The target, a putative iron response regulator (Irr) of the Fur family from Actinomycetota: MSGMDAPTVTGSADEQLVARLRGAGLRVTPQRLALHRLLAGTPRHVTAEALLREAAGDLPGLALPTVYSTLELFAELGLVRRVAAPGAARYDTNPSPHDHFTCTGCGALIDLDTSAGRAAATRAAEGAGHAVDAATVVVSGRCANCLASAN

The starting design, a 71-residue minibinder: LNIRIFFARRRIYVFVRRDGVLRPFRFPADVDGDDDQPEEVQSPIRVRQRGRDYRVRFRFRGREYEVRFRL

Predicted starting complex, target first:
Amino acid sequence: MSGMDAPTVTGSADEQLVARLRGAGLRVTPQRLALHRLLAGTPRHVTAEALLREAAGDLPGLALPTVYSTLELFAELGLVRRVAAPGAARYDTNPSPHDHFTCTGCGALIDLDTSAGRAAATRAAEGAGHAVDAATVVVSGRCANCLASAN
Amino acid sequence: LNIRIFFARRRIYVFVRRDGVLRPFRFPADVDGDDDQPEEVQSPIRVRQRGRDYRVRFRFRGREYEVRFRL
């Protein structure tokens, strides 16, 4: 294993990624660290294309497939969460379970606190004698911005 | 319809650009590696469409692959 596979780790976001990669038997690389650093901070939703544009100054020559496969790796490691949405695949940098309102008009994803609803559904299933592995709330419609624009 | 196909990290990545919108799709692949360097498919890509459903065939390292997706 060459020294290029073990770059310098200098921040708490880096330490999190390193722990997850090493725990999974995966290499720590400069590209993985740099992309993870861009995702640190305020929670948000990103596409691979948007992240590529943000990384262009720090990682010249970075290709879209590399960004996409890295986001998929981060999702597998629990560092981001895949979000189902119309159009391009999106990733949520808040990996905690939560649900989204999806606007059918503009495609916006708006975070929802659905924990009470998920808990209620879980209790109902358990009360009927079932074991629950997961509960998800799906909400779609037209967002406030689309409603204001329509009329 | 522009399609580019890459292999990386035991996955097939299919990027479809239509009307300015880029759609990535992923599929499992029997190709090992922890590799940050995706390898692009260079062979001809055959596309069949039925409504919004697409069937795409291509060769990579001597093997034939088929993937299906919906736009």

The site centred on a target helix bearing Pro65, Tyr68, Ser69, Glu72 and Glu76. Three binder strands lay against it, while an acidic binder loop met target Arg27 and Arg32. All structures and binding effects described here were computed, not measured.

## Design 1: position 23

Lysine was put in place of binder Arg23, which only grazed target Gly87. The swap was predicted to be harmless, and the start remained the running best. Lys23 made no lasting contact, but there had been little to lose.

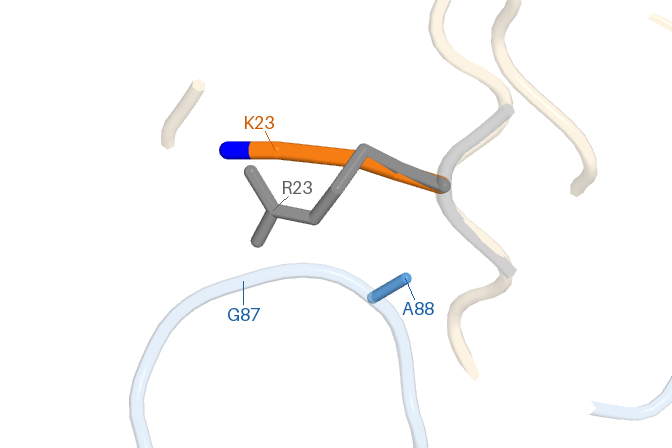
Lysine (orange) in place of Arg23 (gray), with target Gly87 and Ala88 (blue). Only one of the repeated predictions is pictured each time, with dashes for its possible hydrogen bonds; some don't hold up in repeat predictions, and the text doesn't count them.

## Design 2: position 9

Glycine went in place of Arg9, a binder loop residue that touched target Leu73 and formed a salt bridge with Glu76. The predicted effect was neutral. Gly9 kept neither contact, suggesting that both were dispensable.

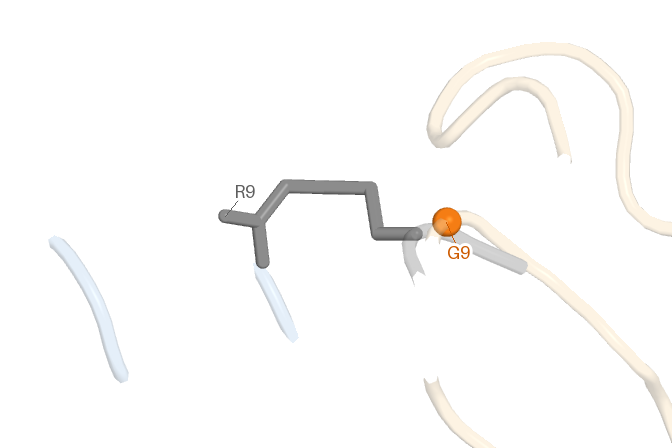
Glycine in place of Arg9, with the old binder overlaid on the new pose.

## Design 3: positions 26 and 35

The binder received methionine in place of Arg26 and proline in place of Asp35. Arg26, on the third strand, paired with target Glu72 but lay against the similarly charged Arg82; Asp35, in the acidic loop, had no stable partner. The design came out level. Met26 touched target Glu72, and Pro35 met Ser69 through packing and a backbone hydrogen bond, perhaps offsetting the lost salt bridge.

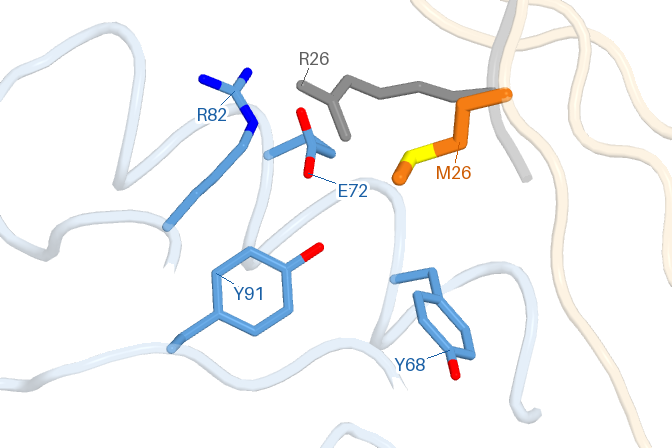
Methionine in place of Arg26, with target Tyr68, Glu72, Arg82 and Tyr91.

## Design 4: position 13

On the binder's second strand, phenylalanine stood in place of Tyr13, which had rested on target Tyr68. Predicted binding hardly changed. Lacking the hydroxyl, the ring lay against target Ser69 and Glu72 instead, apparently an even trade.

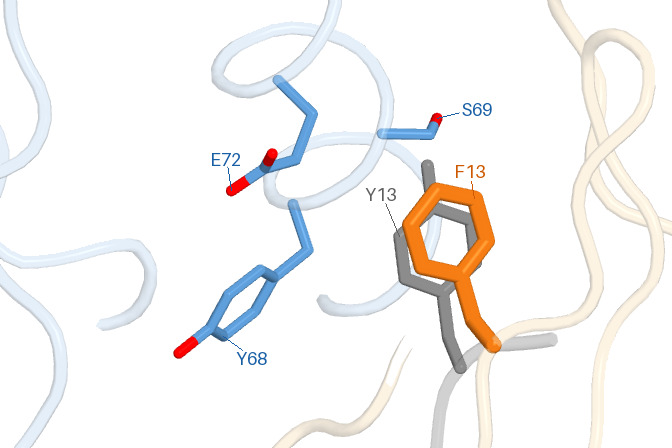
Phenylalanine in place of Tyr13, with target Tyr68, Ser69 and Glu72.

## Design 5: position 11

Tyrosine was tried in place of binder Arg11, which paired with target Glu76 near Arg82. The result was a tie in silico. Tyr11 found no steady partner, and binder Arg9 also lost its bridge to Glu76. Reduced repulsion from Arg82 may have compensated.

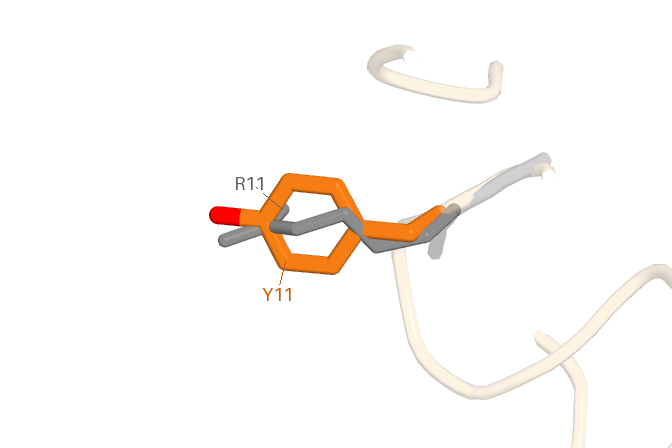
Tyrosine in place of Arg11, with the old binder overlaid on the new pose.

## Design 6: positions 23 and 26

This design combined serine in place of Arg23, which skimmed target Gly87, with tryptophan in place of Arg26, which contacted target Glu72 and Arg82. It was predicted to bind worse and was dropped. The binder could not be placed reliably, so contacts offered no explanation, and neither swap could be blamed alone.

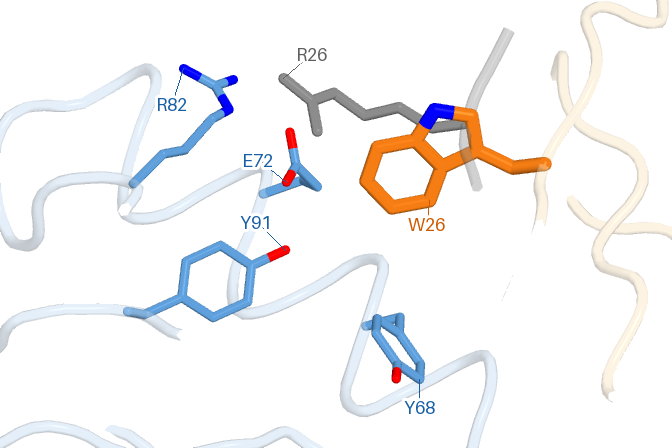
Tryptophan in place of Arg26, with target Tyr68, Glu72, Arg82 and Tyr91.

## Design 7: positions 15 and 37

Tryptophan went in place of binder Phe15, which covered target Pro65 and Tyr68, and methionine in place of Gln37, which brushed target Gln31. The pair was predicted to be harmless. Met37 stayed peripheral, while Trp15 kept the old contacts and reached target Leu64. Binder Leu22 lost its hold on Leu64 and Glu49, so the larger ring may simply have redistributed the packing.

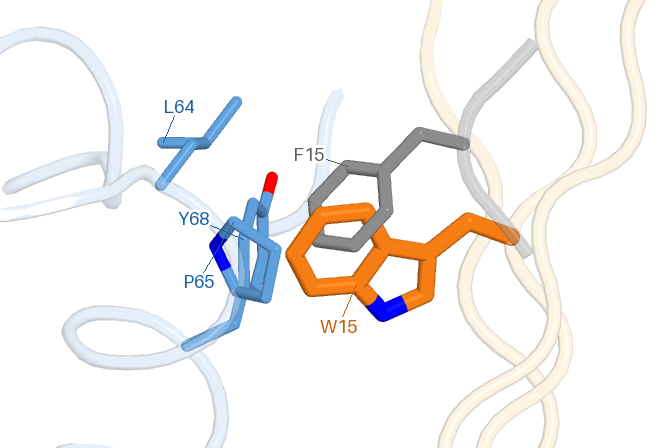
Tryptophan in place of Phe15, with target Leu64, Pro65 and Tyr68.

## Design 8: position 17

Lysine was put in place of binder Arg17, the salt-bridge partner of target Glu49. The design drew level in the prediction. The bridge vanished, as did the packing of binder Leu22, suggesting that this edge of the interface contributed little.

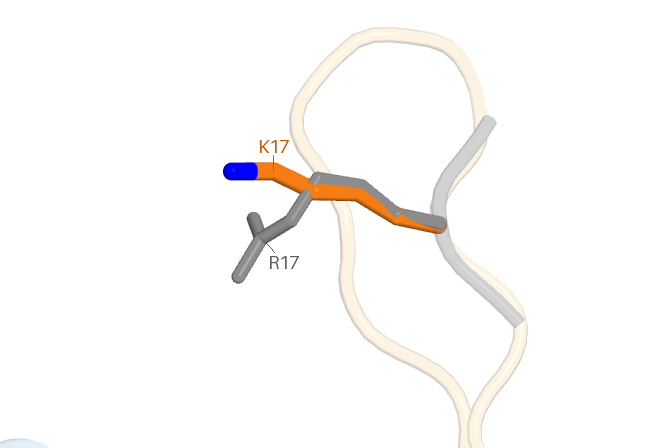
Lysine in place of Arg17, with the old binder overlaid on the new pose.

## Design 9: positions 9 and 26

Alanine in place of Arg9 accompanied threonine in place of Arg26. The first arginine had touched target Leu73 and Glu76, the second Glu72 and Arg82. The predicted effect was neutral, leaving the start as the running best. Ala9 lost contact, Thr26 only grazed target Tyr68, and the acidic loop lost its bridges to target Arg32. The binder shifted, and new packing on target Pro65 and Gly87 may have made up the difference.

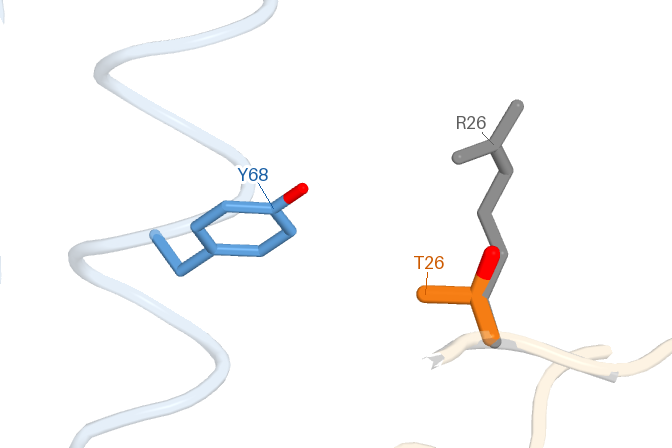
Threonine in place of Arg26 near target Tyr68, with the old binder overlaid on the new pose.

## Design 10: positions 6 and 23

The binder carried leucine in place of Phe6, a first-strand residue resting on target Pro65, and glutamine in place of Arg23, beside target Gly87. It underperformed in silico and was set aside. No trustworthy pose emerged; losing the aromatic ring was a possible cause, but the swaps were not separated.

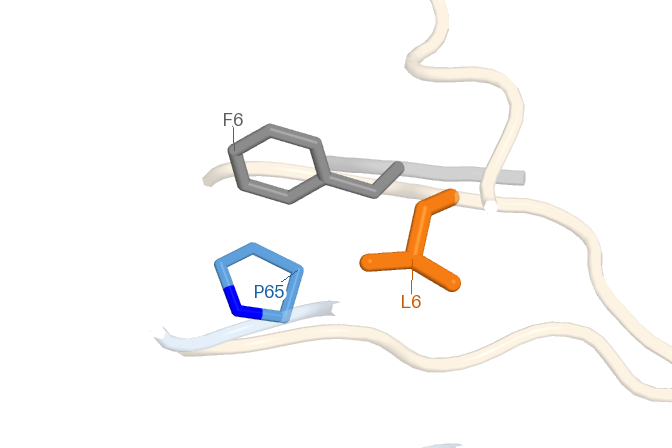
Leucine in place of Phe6, with target Pro65.

## Design 11: positions 13 and 26

Isoleucine went in place of binder Tyr13, which lay on target Tyr68, and phenylalanine in place of Arg26, which met target Glu72 and Arg82. This design was predicted to bind far better and became the running best, carrying both swaps forward.

Ile13 touched target Ser69, and Phe26 nestled against target Tyr68, Glu72 and Arg82. Binder Arg10 took over from Arg9 in pairing with target Glu76, Asp35 gained a backbone hydrogen bond to target Ser69, and contacts with target Glu49 disappeared. Plausibly, the neutral ring removed repulsion and added packing while the smaller isoleucine made room. Neither swap was tried alone, so the credit belonged to the pair.

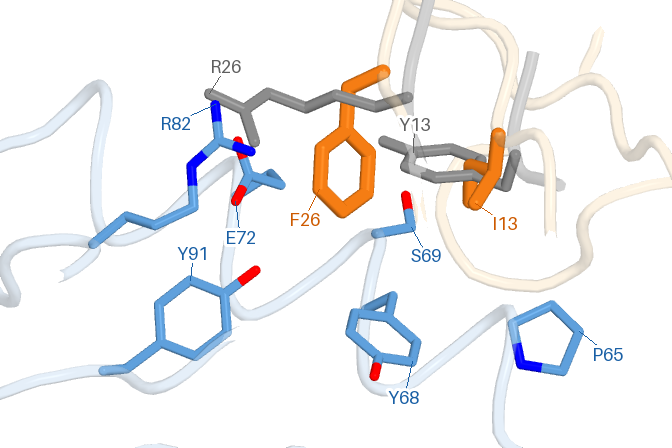
Phenylalanine in place of Arg26 and isoleucine in place of Tyr13, with target Tyr68, Ser69, Glu72 and Arg82.

## Design 12: position 10

Histidine was tried in place of binder Arg10, now paired with target Glu76. The swap was predicted to be harmless but was not kept. His10 made no stable contact, and binder Arg9 resumed its bridge, suggesting that these neighbouring arginines could cover for each other.

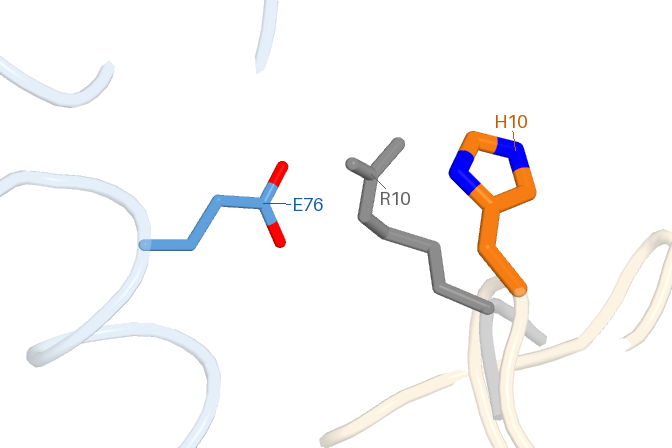
Histidine in place of Arg10, with target Glu76.

## Design 13: position 6

Alanine stood in place of binder Phe6, whose ring had lain on target Pro65. The design came out far behind the running best in the prediction. Ala6 still touched Pro65, but a methyl group probably buried much less of it. Binder Phe26 also lost contact with target Tyr68, hinting that Phe6 helped seat the whole sheet.

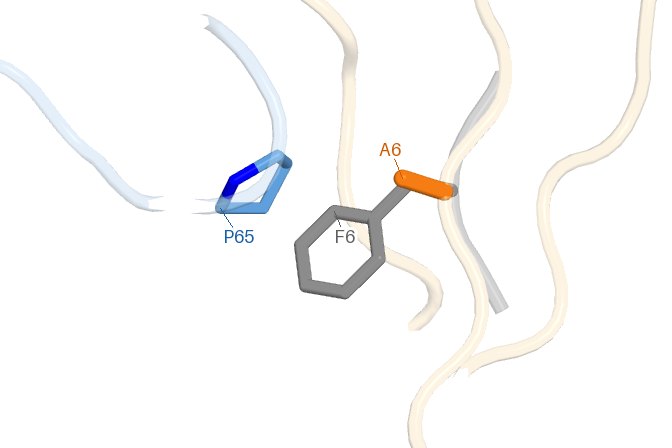
Alanine in place of Phe6, with target Pro65.

## Design 14: position 26

Glycine went in place of binder Phe26, which pressed against target Tyr68, Glu72 and Arg82. The predicted effect was strongly negative. Gly26 offered only a backbone hydrogen bond to Tyr68, and binder Phe15 slipped off that tyrosine. Lost packing and a more flexible strand were likely causes. Since methionine and threonine had been tolerated in earlier pairs, the ring's value may have depended on Ile13.

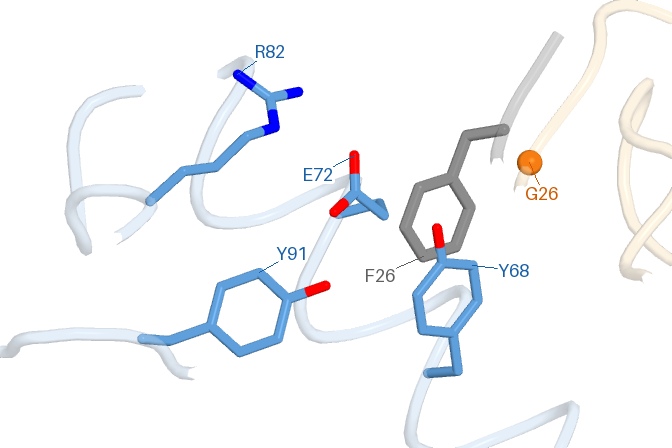
Glycine in place of Phe26, with target Tyr68, Glu72, Arg82 and Tyr91.

## Design 15: positions 11 and 15

The binder took lysine in place of Arg11, which contacted target Glu72 and Glu76, and glutamine in place of Phe15, which covered target Pro65 and Tyr68. Together they were predicted to be harmful. Lys11 preserved the arginine's contacts, whereas Gln15 kept only Tyr68. Lost hydrophobic packing on Pro65 seemed the likelier cause, though it was not isolated.

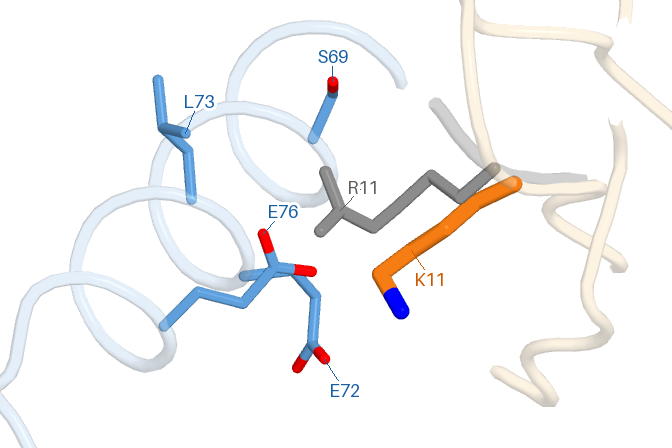
Lysine in place of Arg11, with target Ser69, Glu72, Leu73 and Glu76.

## Design 16: position 23

Lysine was again put in place of binder Arg23, which now rested on target Gly87. The design outperformed the running best in silico and replaced it. Lys23 only brushed Gly87, but binder Arg9 gained contacts with target Leu26 and Glu76, and binder Asp34 paired with target Arg32. The benefit appeared indirect and dependent on context, since the same swap had been neutral in the starting design.

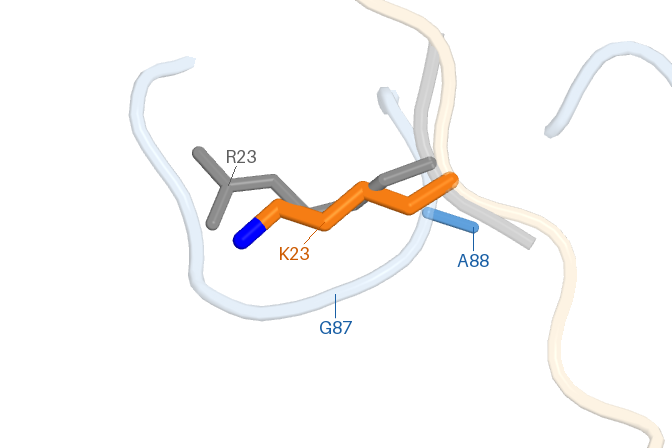
Lysine in place of Arg23, with target Gly87 and Ala88.

## Design 17: positions 15 and 23

Alanine went in place of binder Phe15, the partner of target Pro65 and Tyr68, and tyrosine in place of Lys23, which skimmed target Gly87. The design was predicted to bind far worse. Tyr23 settled on Gly87, but Ala15 lost contact, and the salt bridges gained in Design 16 disappeared. Removing the Phe15 ring was a plausible cause, although the tyrosine may have contributed.

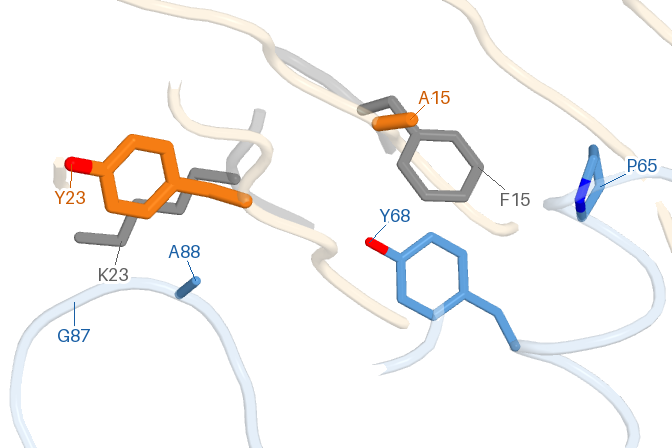
Alanine in place of Phe15 and tyrosine in place of Lys23, with target Pro65, Tyr68, Gly87 and Ala88.

## What the predictions favored

The overall best was Design 16: LNIRIFFARRRIIVFVRRDGVLKPFFFPADVDGDDDQPEEVQSPIRVRQRGRDYRVRFRFRGREYEVRFRL

With Ile13, Lys23 and Phe26, it was predicted to bind far better than the start, through a confidently modelled interface.

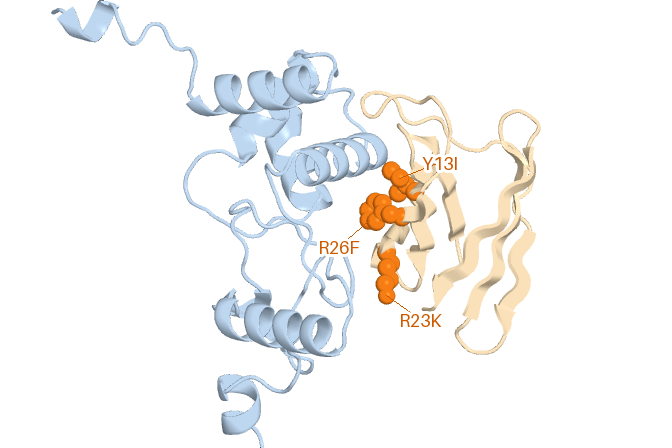
The final complex, with the target pale blue, the binder pale orange and the changed side chains as orange spheres.

The predictions favored an aromatic core on the binder's strands: Phe6 on target Pro65, Phe15 across Pro65 and Tyr68, and Phe26 against Tyr68, Glu72 and Arg82, accompanied by the smaller Ile13 over target Ser69. Around that core, the best design matched charges. Binder arginines at positions 9 to 11 faced target Glu76, each apparently replaceable, while binder Asp34 and Asp36, never swapped, faced the target's Arg27 and Arg32 patch. Lysine was preferred at binder position 23 only once Ile13 and Phe26 were present.

The changes to avoid were those that stripped the core of its rings. Every design that put a non-aromatic residue in place of binder Phe6, Phe15 or Phe26 was predicted to bind worse, and those with alanine or glycine there fell furthest.